User: The target is the DUF3316 domain-containing protein from Vibrio sp. TH_r3.

Target sequence: MKKLLTMAVTTLLISSTAFASMVTSTSTLNTKDFDTKTQAYEAGFILADSLSNKTDFQLQKDLRVLDGSDVSINNVEVKVTELATDPNTISYRAELEVNYSYDSNDS

Starting minibinder sequence: SLIRELEELNRRRFGLSAEAMRNFADAIFAGDAAGFERVLRQNGLRLTISLADLQRRIDAQAPEITDMEDAYFLAGMILPQHVRPAN

This is the structural model for those sequences.
């Protein structure tokens, strides 16, 4: 499953207005590159759907949550980015913007 | 890759080599808290929880540890939370 999709993660830490143990953050997950935009969207939505089937440990791993637990996905947006490696070669990848919350400082 | 990210993070924070990180991950994959602690001592580090507590945490996550990437990630969770320099 992970071997079909390439993941790159960029995490923005946003201060929560909730209690001190709750963190809300955003990460970007990427698919591999595809020859068509349709393939990229299909892979992107498959990846997004797969997040609902992952255990808490696997979600923490995918989102790089090292200091918490109980990850909850708030929203997932799928975007497709066009990439050119030369003038005659265009490829596409899906970027998932994942907004999530977790309990931090579970020491 | 996740493994490289964890290696760099723990190199910066604890001065740990890539070999040390692999040894931590190997201990996690084997379910071996004593082995994990042995690698800590070899690197001038100590647990802030008991060995029994570490073993319980590893055992609780064992069903989720299916490959070395999982083991590296669990090691990366334990090190910043439950480990300090030995002095």

Model: Every structure and binding outcome here is a computer prediction, with nothing measured.

User: Round 1 makes the binder replacements Asp70His and Gln81His. What happens?

Model: Asp70 rests against target Phe57 and forms a salt bridge with target Lys61, while Gln81 hydrogen-bonds to the backbone of target Leu66. The variant is a far poorer predicted binder, so the starting design remains the baseline. It has no reliable placement on the target. Losing the negative charge near Lys61 may matter, but the two replacements cannot be separated.

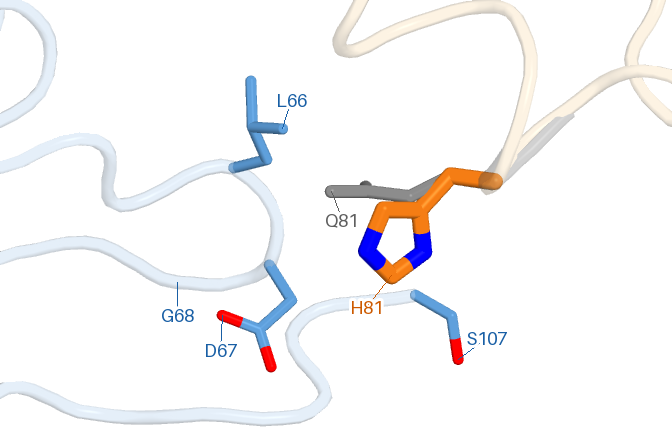
Gln81His is overlaid on the earlier pose, with the old side chain gray, the new one orange, and target Leu66, Asp67 and Gly68 blue. Throughout, dashed lines are the polar contacts of just the one model drawn; only those that persist from model to model count as bonds in the text.

User: What about Glu69Trp in round 2?

Model: Glu69 also forms a salt bridge with target Lys61. This replacement gives a much poorer predicted binder. Its position on the target is uncertain, but a bulky, neutral ring probably suits the lysine less than an acid does.

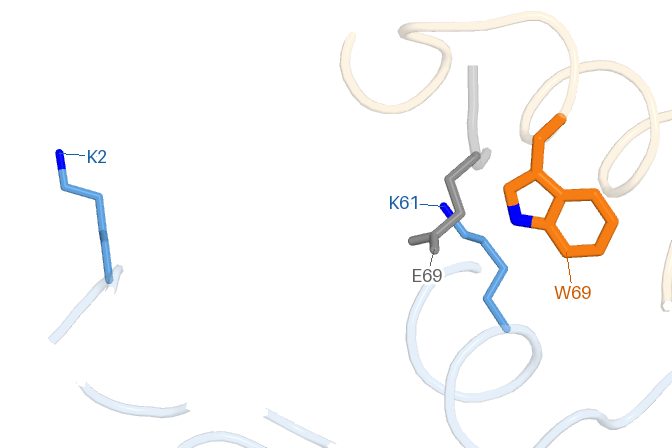
Glu69Trp is shown with target Lys2 and Lys61.

User: How do Glu64Met and Phe73Tyr fare in round 3?

Model: Glu64 hydrogen-bonds to target Thr55 and touches Phe57. Phe73 nestles among target Phe57, Gln60, Lys61, Val65 and Leu66. Together the replacements make a poorer predicted binder.

Met64 touches target Thr55, Phe57 and Gln58 without the hydrogen bond, while Tyr73 bonds to the target backbone at Gln60, Lys61 and Val65. Binder Gln61 reaches target Phe57, but binder Met77 leaves target Leu66. The new bonds may not repay the cost of burying a hydroxyl, though either replacement could be responsible.

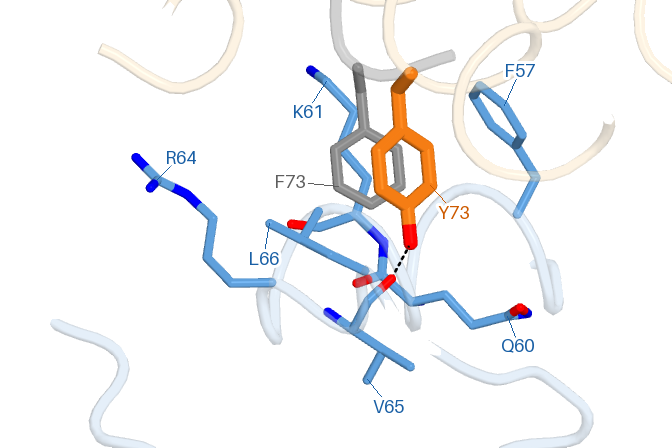
Phe73Tyr appears with target Phe57, Gln60, Lys61, Val65 and Leu66.

User: Round 4 pairs Phe73Leu with Met77Glu. What follows?

Model: Both sit in the binder's fifth helix, where Phe73 fills that cluster and Met77 leans on target Leu66. The result is a far poorer predicted binder, with no dependable pose. A smaller side chain and a new charge could each weaken the hydrophobic patch.

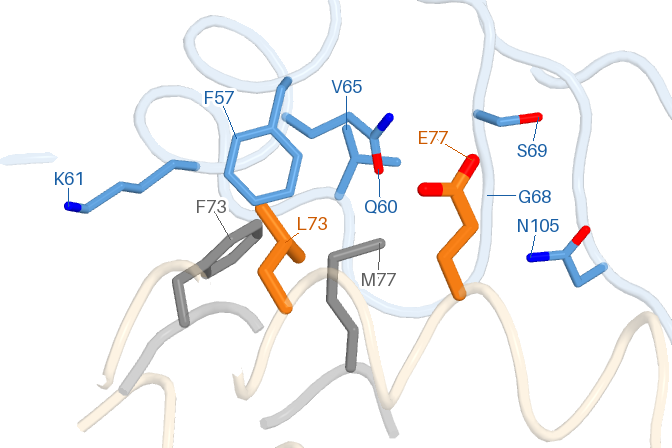
Phe73Leu and Met77Glu are drawn with target Phe57, Gln60, Lys61 and Gly68.

User: And Phe73Asn alone, in round 5?

Model: The ring spans the target surface from Phe57 to Leu66. With asparagine there, the design is a much poorer predicted binder. Its contacts cannot be trusted, but a small polar amide presumably cannot replace so much nonpolar surface.

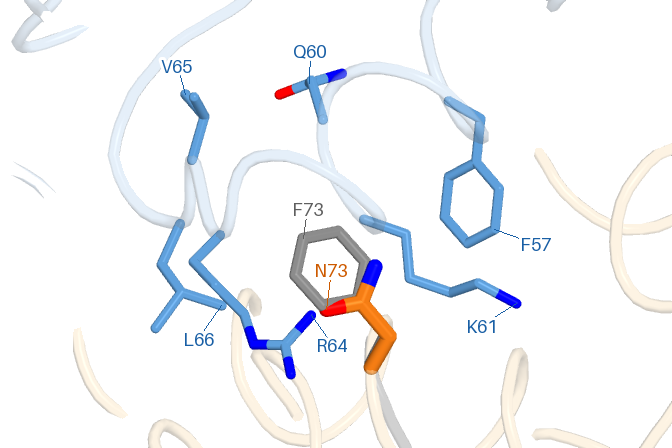
Phe73Asn is overlaid on the earlier pose beside target Phe57, Gln60, Lys61, Val65 and Leu66.

User: What does Leu2Asp do in round 6?

Model: Leu2, in the first helix, lies against target Lys61 and Arg64. The variant is a far poorer predicted binder and finds no convincing placement. An acid looks attractive beside two basic residues, but their long carbon stems may need the cover that leucine provides.

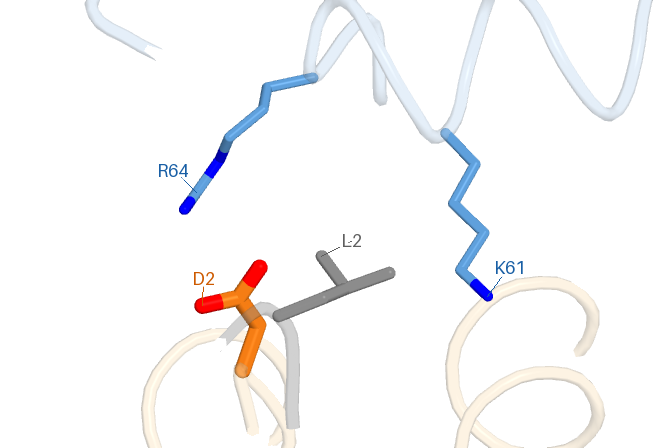
Leu2Asp is shown with target Lys61 and Arg64.

User: Round 7 combines Glu64Met and Asp70Met. How does that compare?

Model: Both acids touch target Phe57, with Glu64 bonding to target Thr55 and Asp70 pairing with target Lys61. A much poorer predicted binder results, and its pose is unresolved. As in round 1, losing the charge at position 70 is a plausible cause, but it is not tested alone.

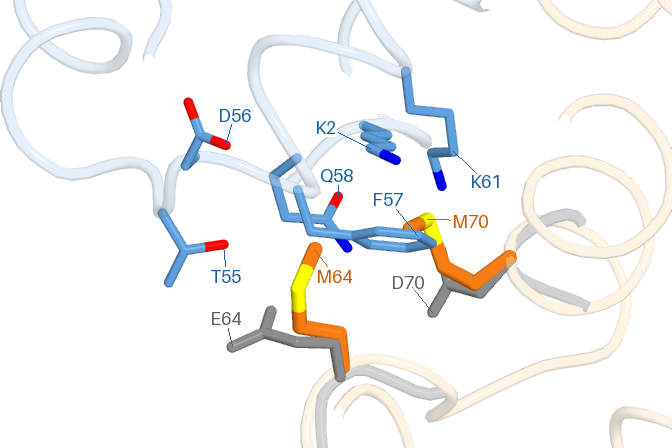
Glu64Met and Asp70Met are overlaid on the earlier pose with target Thr55, Phe57, Gln58 and Lys61.

User: What about Gln81Arg in round 8?

Model: Gln81 hydrogen-bonds to the backbone of target Leu66. Predicted binding is about the same, and the baseline stays. Arg81 only grazes target Gly68 and Asn105, which suggests that the original bond is dispensable.

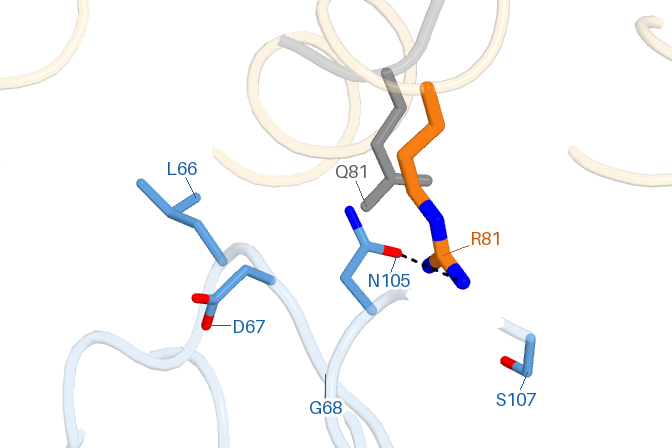
Gln81Arg appears with target Leu66, Asp67, Gly68 and Asn105.

User: And Met77Arg in round 9?

Model: Met77 makes a hydrophobic contact with target Leu66. The arginine version is a poorer predicted binder. It hydrogen-bonds to target Gln60 and the backbone of Gly68 but gives up Leu66, so the lost packing may outweigh the added bonds.

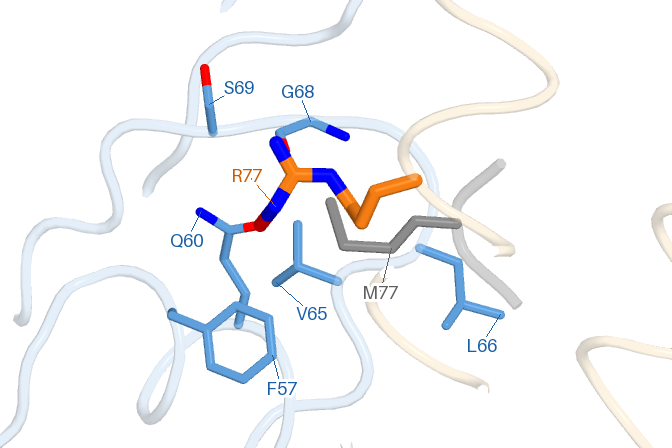
Met77Arg is drawn with target Gln60, Leu66 and Gly68.

User: Round 10 brings Asn10Phe and Met77Lys. What happens?

Model: Asn10, in the first helix, has no consistent target contact, and Met77 rests on target Leu66. This design is a far better predicted binder and becomes the baseline, carrying both replacements forward.

Lys77 bonds to target Gln60 and the Gly68 backbone, as arginine does, yet also keeps Leu66. Its carbon stem and charged tip may satisfy both kinds of surface. Binder Glu64 loses its packing against target Thr55. Phe10 still has no lasting contact, but it could act within the binder, so lysine cannot take sole credit.

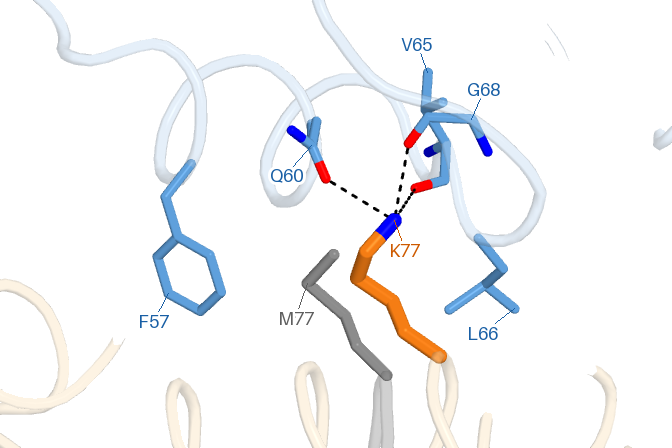
Met77Lys is drawn with target Gln60, Leu66 and Gly68.

User: How does Phe73Ile fare in round 11?

Model: Phe73 contacts target Phe57, Gln60, Lys61, Val65 and Leu66. Against the new baseline, this is a far poorer predicted binder. Ile73 reaches only Phe57 and Lys61, and the binder shifts, parting its Leu2 from target Lys61 and its Lys77 from target Leu66. Hydrophobicity alone seems insufficient without the broad, flat ring.

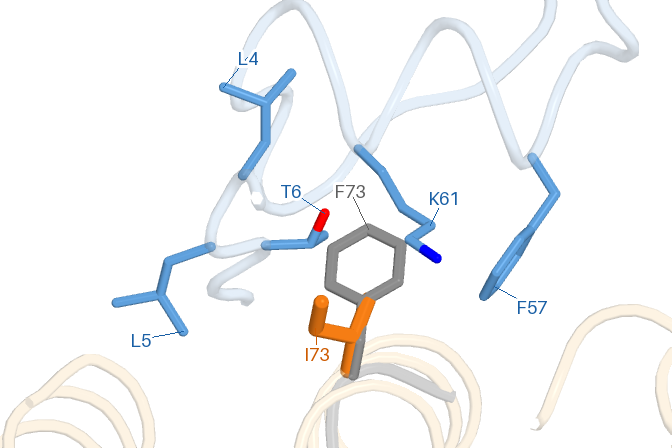
Phe73Ile is shown with target Phe57 and Lys61, the old binder overlaid on the new pose.

User: What about Leu2Tyr with Asp70His in round 12?

Model: Leu2 lies along target Lys61 and Arg64, while Asp70 touches target Phe57 and pairs with Lys61. The combination is a much poorer predicted binder. Tyr2 keeps both neighbours and adds a bond to the Lys61 backbone. His70 touches Phe57 and Lys61 without a salt bridge. The missing charge is again a suspect, though tyrosine's bulk may contribute.

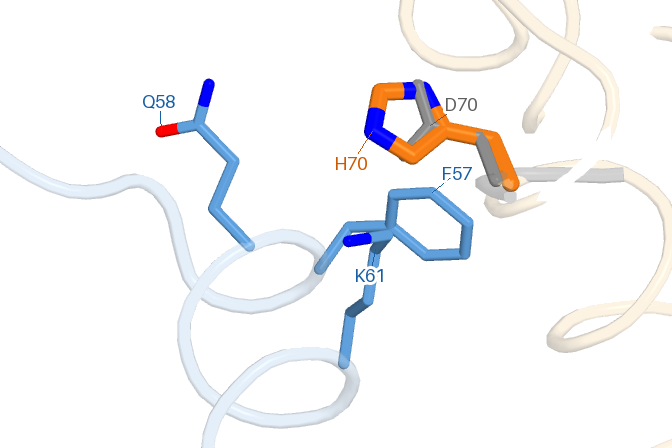
Asp70His appears with target Phe57, Gln58 and Lys61.

User: Round 13 makes Gln61Leu and Glu64Arg in the binder's fourth helix. What is the effect?

Model: In the baseline, both residues touch target Phe57. Replacing them yields a poorer predicted binder. The new arginine keeps that contact, but the leucine has no stable partner. Reduced cover of Phe57 or the charge reversal could explain it.

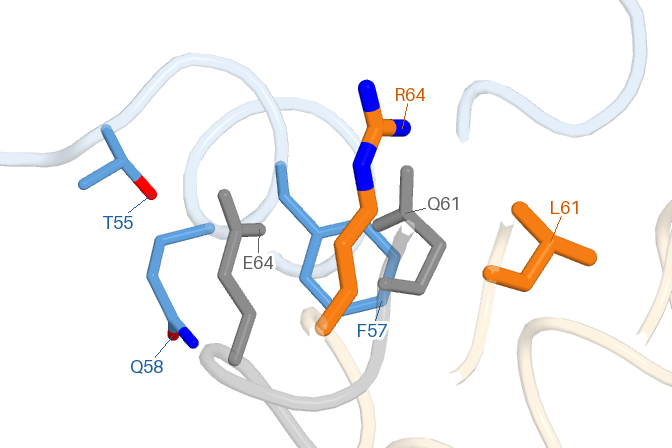
Gln61Leu and Glu64Arg are shown with target Thr55, Phe57 and Gln58.

User: And Pro80Thr in round 14?

Model: Pro80, in the fifth helix, makes no sustained target contact. The variant is a better predicted binder, so Thr80 joins the baseline. It packs against target Leu66 and Asp67. Binder Gln81 now bonds to the Leu66 backbone and touches Asp67, and binder Glu64 regains its packing with target Thr55. Threonine probably helps directly, and removing proline may also let the helix settle closer.

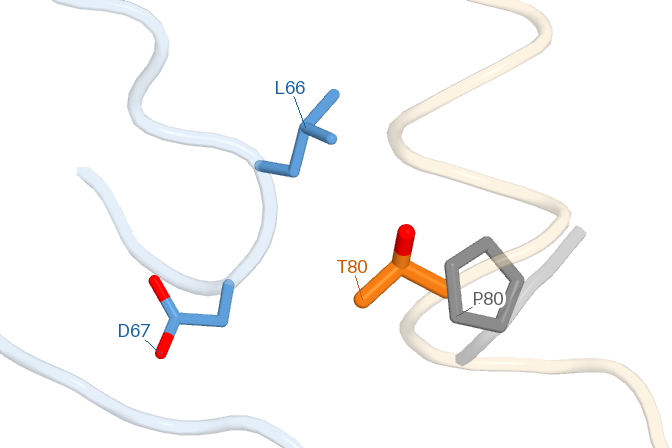
Pro80Thr is drawn with target Leu66 and Asp67.

User: Round 15 swaps two acids, Glu69Asp and Asp70Glu. How does that go?

Model: Both form salt bridges with target Lys61, and Asp70 also touches target Phe57 and now bonds to Gln58. The variant is a comparable predicted binder, leaving the baseline unchanged.

Asp69 just brushes Lys61, Glu70 lies against Phe57 and Lys61, and binder Phe73 gains contact with target Arg64. Neither salt bridge persists, so nearby negative charge may matter more than exact pairing.

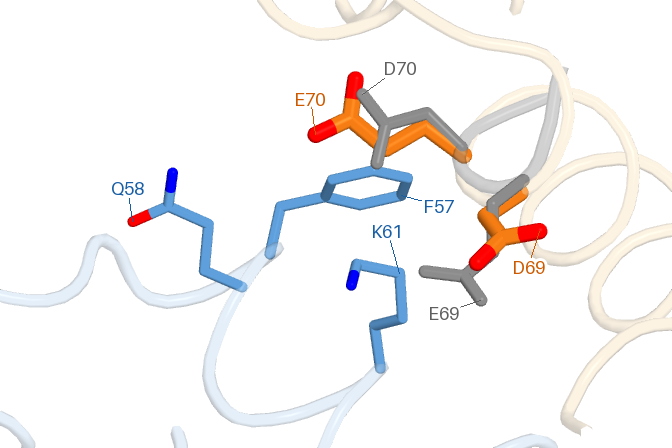
Glu69Asp and Asp70Glu appear with target Phe57, Gln58 and Lys61.

User: What do Glu69Lys and Gly76Met do in round 16?

Model: Glu69 pairs with target Lys61, and Gly76 scarcely reaches target Leu66. This is a far poorer predicted binder. Neither new side chain holds a contact, and the binder moves. It picks up contacts with target Leu66, Asp67 and Phe57 through other residues, but its Glu64, Asp70 and Phe73 lose target Phe57, Gln58 and Gln60, respectively. Repulsion between the lysines is plausible, although methionine's bulk may share the blame.

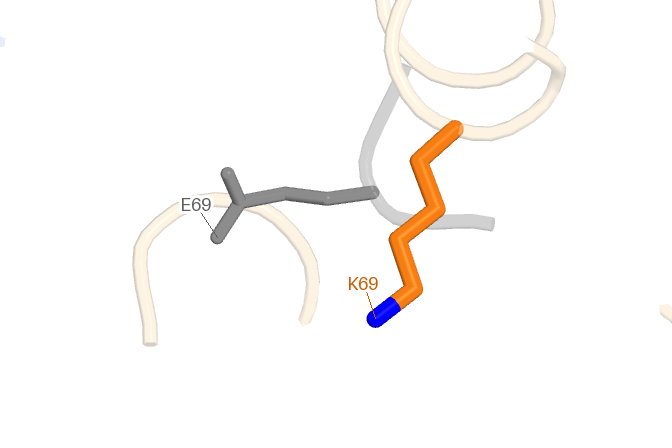
Glu69Lys is shown with the old binder overlaid on the new pose and no target residue near enough to draw.

User: How about Phe73Leu with Lys77Trp in round 17?

Model: Phe73 occupies its usual cluster, while Lys77 touches target Leu66 and bonds to Gln60 and Gly68. The pair produces a much poorer predicted binder. Leu73 keeps only target Phe57 and Lys61, and Trp77 instead meets target Asp56 and Phe57. The pose shifts, bringing binder Leu2 and Leu9 onto target Leu66 but breaking the salt bridge between binder Glu5 and target Arg64. The resemblance to round 11 suggests that losing the ring at 73 could suffice.

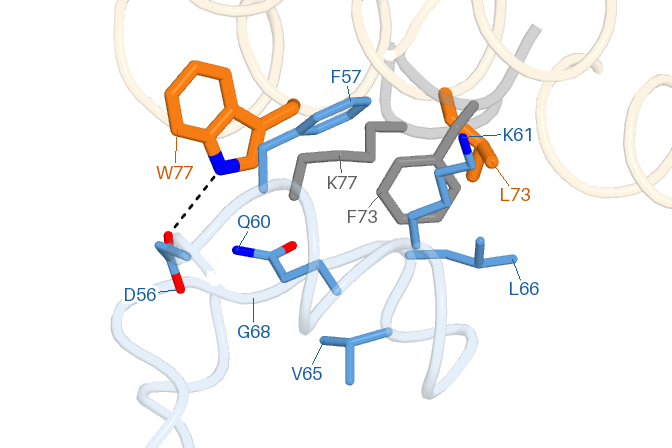
Phe73Leu and Lys77Trp are drawn with target Asp56, Phe57, Gln60, Lys61 and Leu66.

User: And Thr80Met in round 18?

Model: Thr80 sits against target Leu66 and Asp67. Methionine makes neither a better nor a poorer predicted binder, so threonine stays. Met80 keeps only Leu66, while binder Gln81 gains a hydrogen bond to target Asn105. Touching Leu66, or simply lacking proline, may count for more than threonine's hydroxyl.

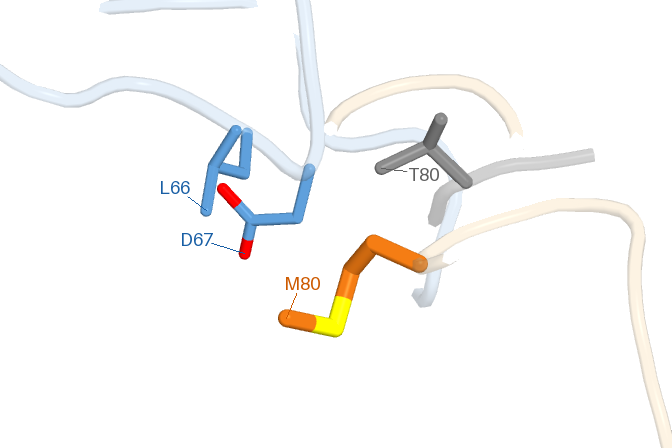
Thr80Met appears with target Leu66 and Asp67.

User: Which design comes out best overall?

Model: The round 14 design, carrying Asn10Phe, Met77Lys and Pro80Thr. It is a far better predicted binder than the starting design, with a confidently modelled interface.

Final sequence: SLIRELEELFRRRFGLSAEAMRNFADAIFAGDAAGFERVLRQNGLRLTISLADLQRRIDAQAPEITDMEDAYFLAGKILTQHVRPAN

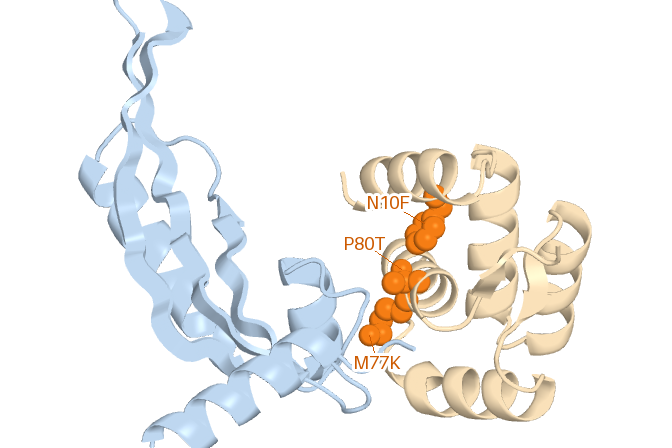
The whole final complex shows the target in pale blue and the binder in pale orange, with side chains that differ from the start as orange spheres.

User: What does this target want from a binder?

Model: The predictions favor an interface built around the binder's fifth helix. Phenylalanine at 73 spans target Phe57, Gln60, Lys61, Val65 and Leu66, and acids at 69 and 70 complement Lys61. Lysine at 77 combines packing on target Leu66 with bonds to Gln60 and Gly68, though its gain is seen only alongside binder Phe10. At 80, threonine or methionine reaches target Leu66, while 81 accepts glutamine or arginine.

Around that core, binder Leu2 covers target Lys61 and Arg64, and binder Glu64 meets target Thr55 and Phe57. Binder Glu5, Leu6, Ile65 and Leu74 also make contacts, but their alternatives are untested.

The predictions argue against smaller, nonaromatic residues at 73, aspartate at 2, tryptophan at 69, arginine at 77 and proline at 80. Paired replacements also caution, less directly, against tyrosine at 73, lysine at 69 and removing the acids at 64 or 70. Extra hydrogen bonds alone do not ensure better predicted binding: the favored designs keep the hydrophobic packing and the negative charge near target Lys61 as well.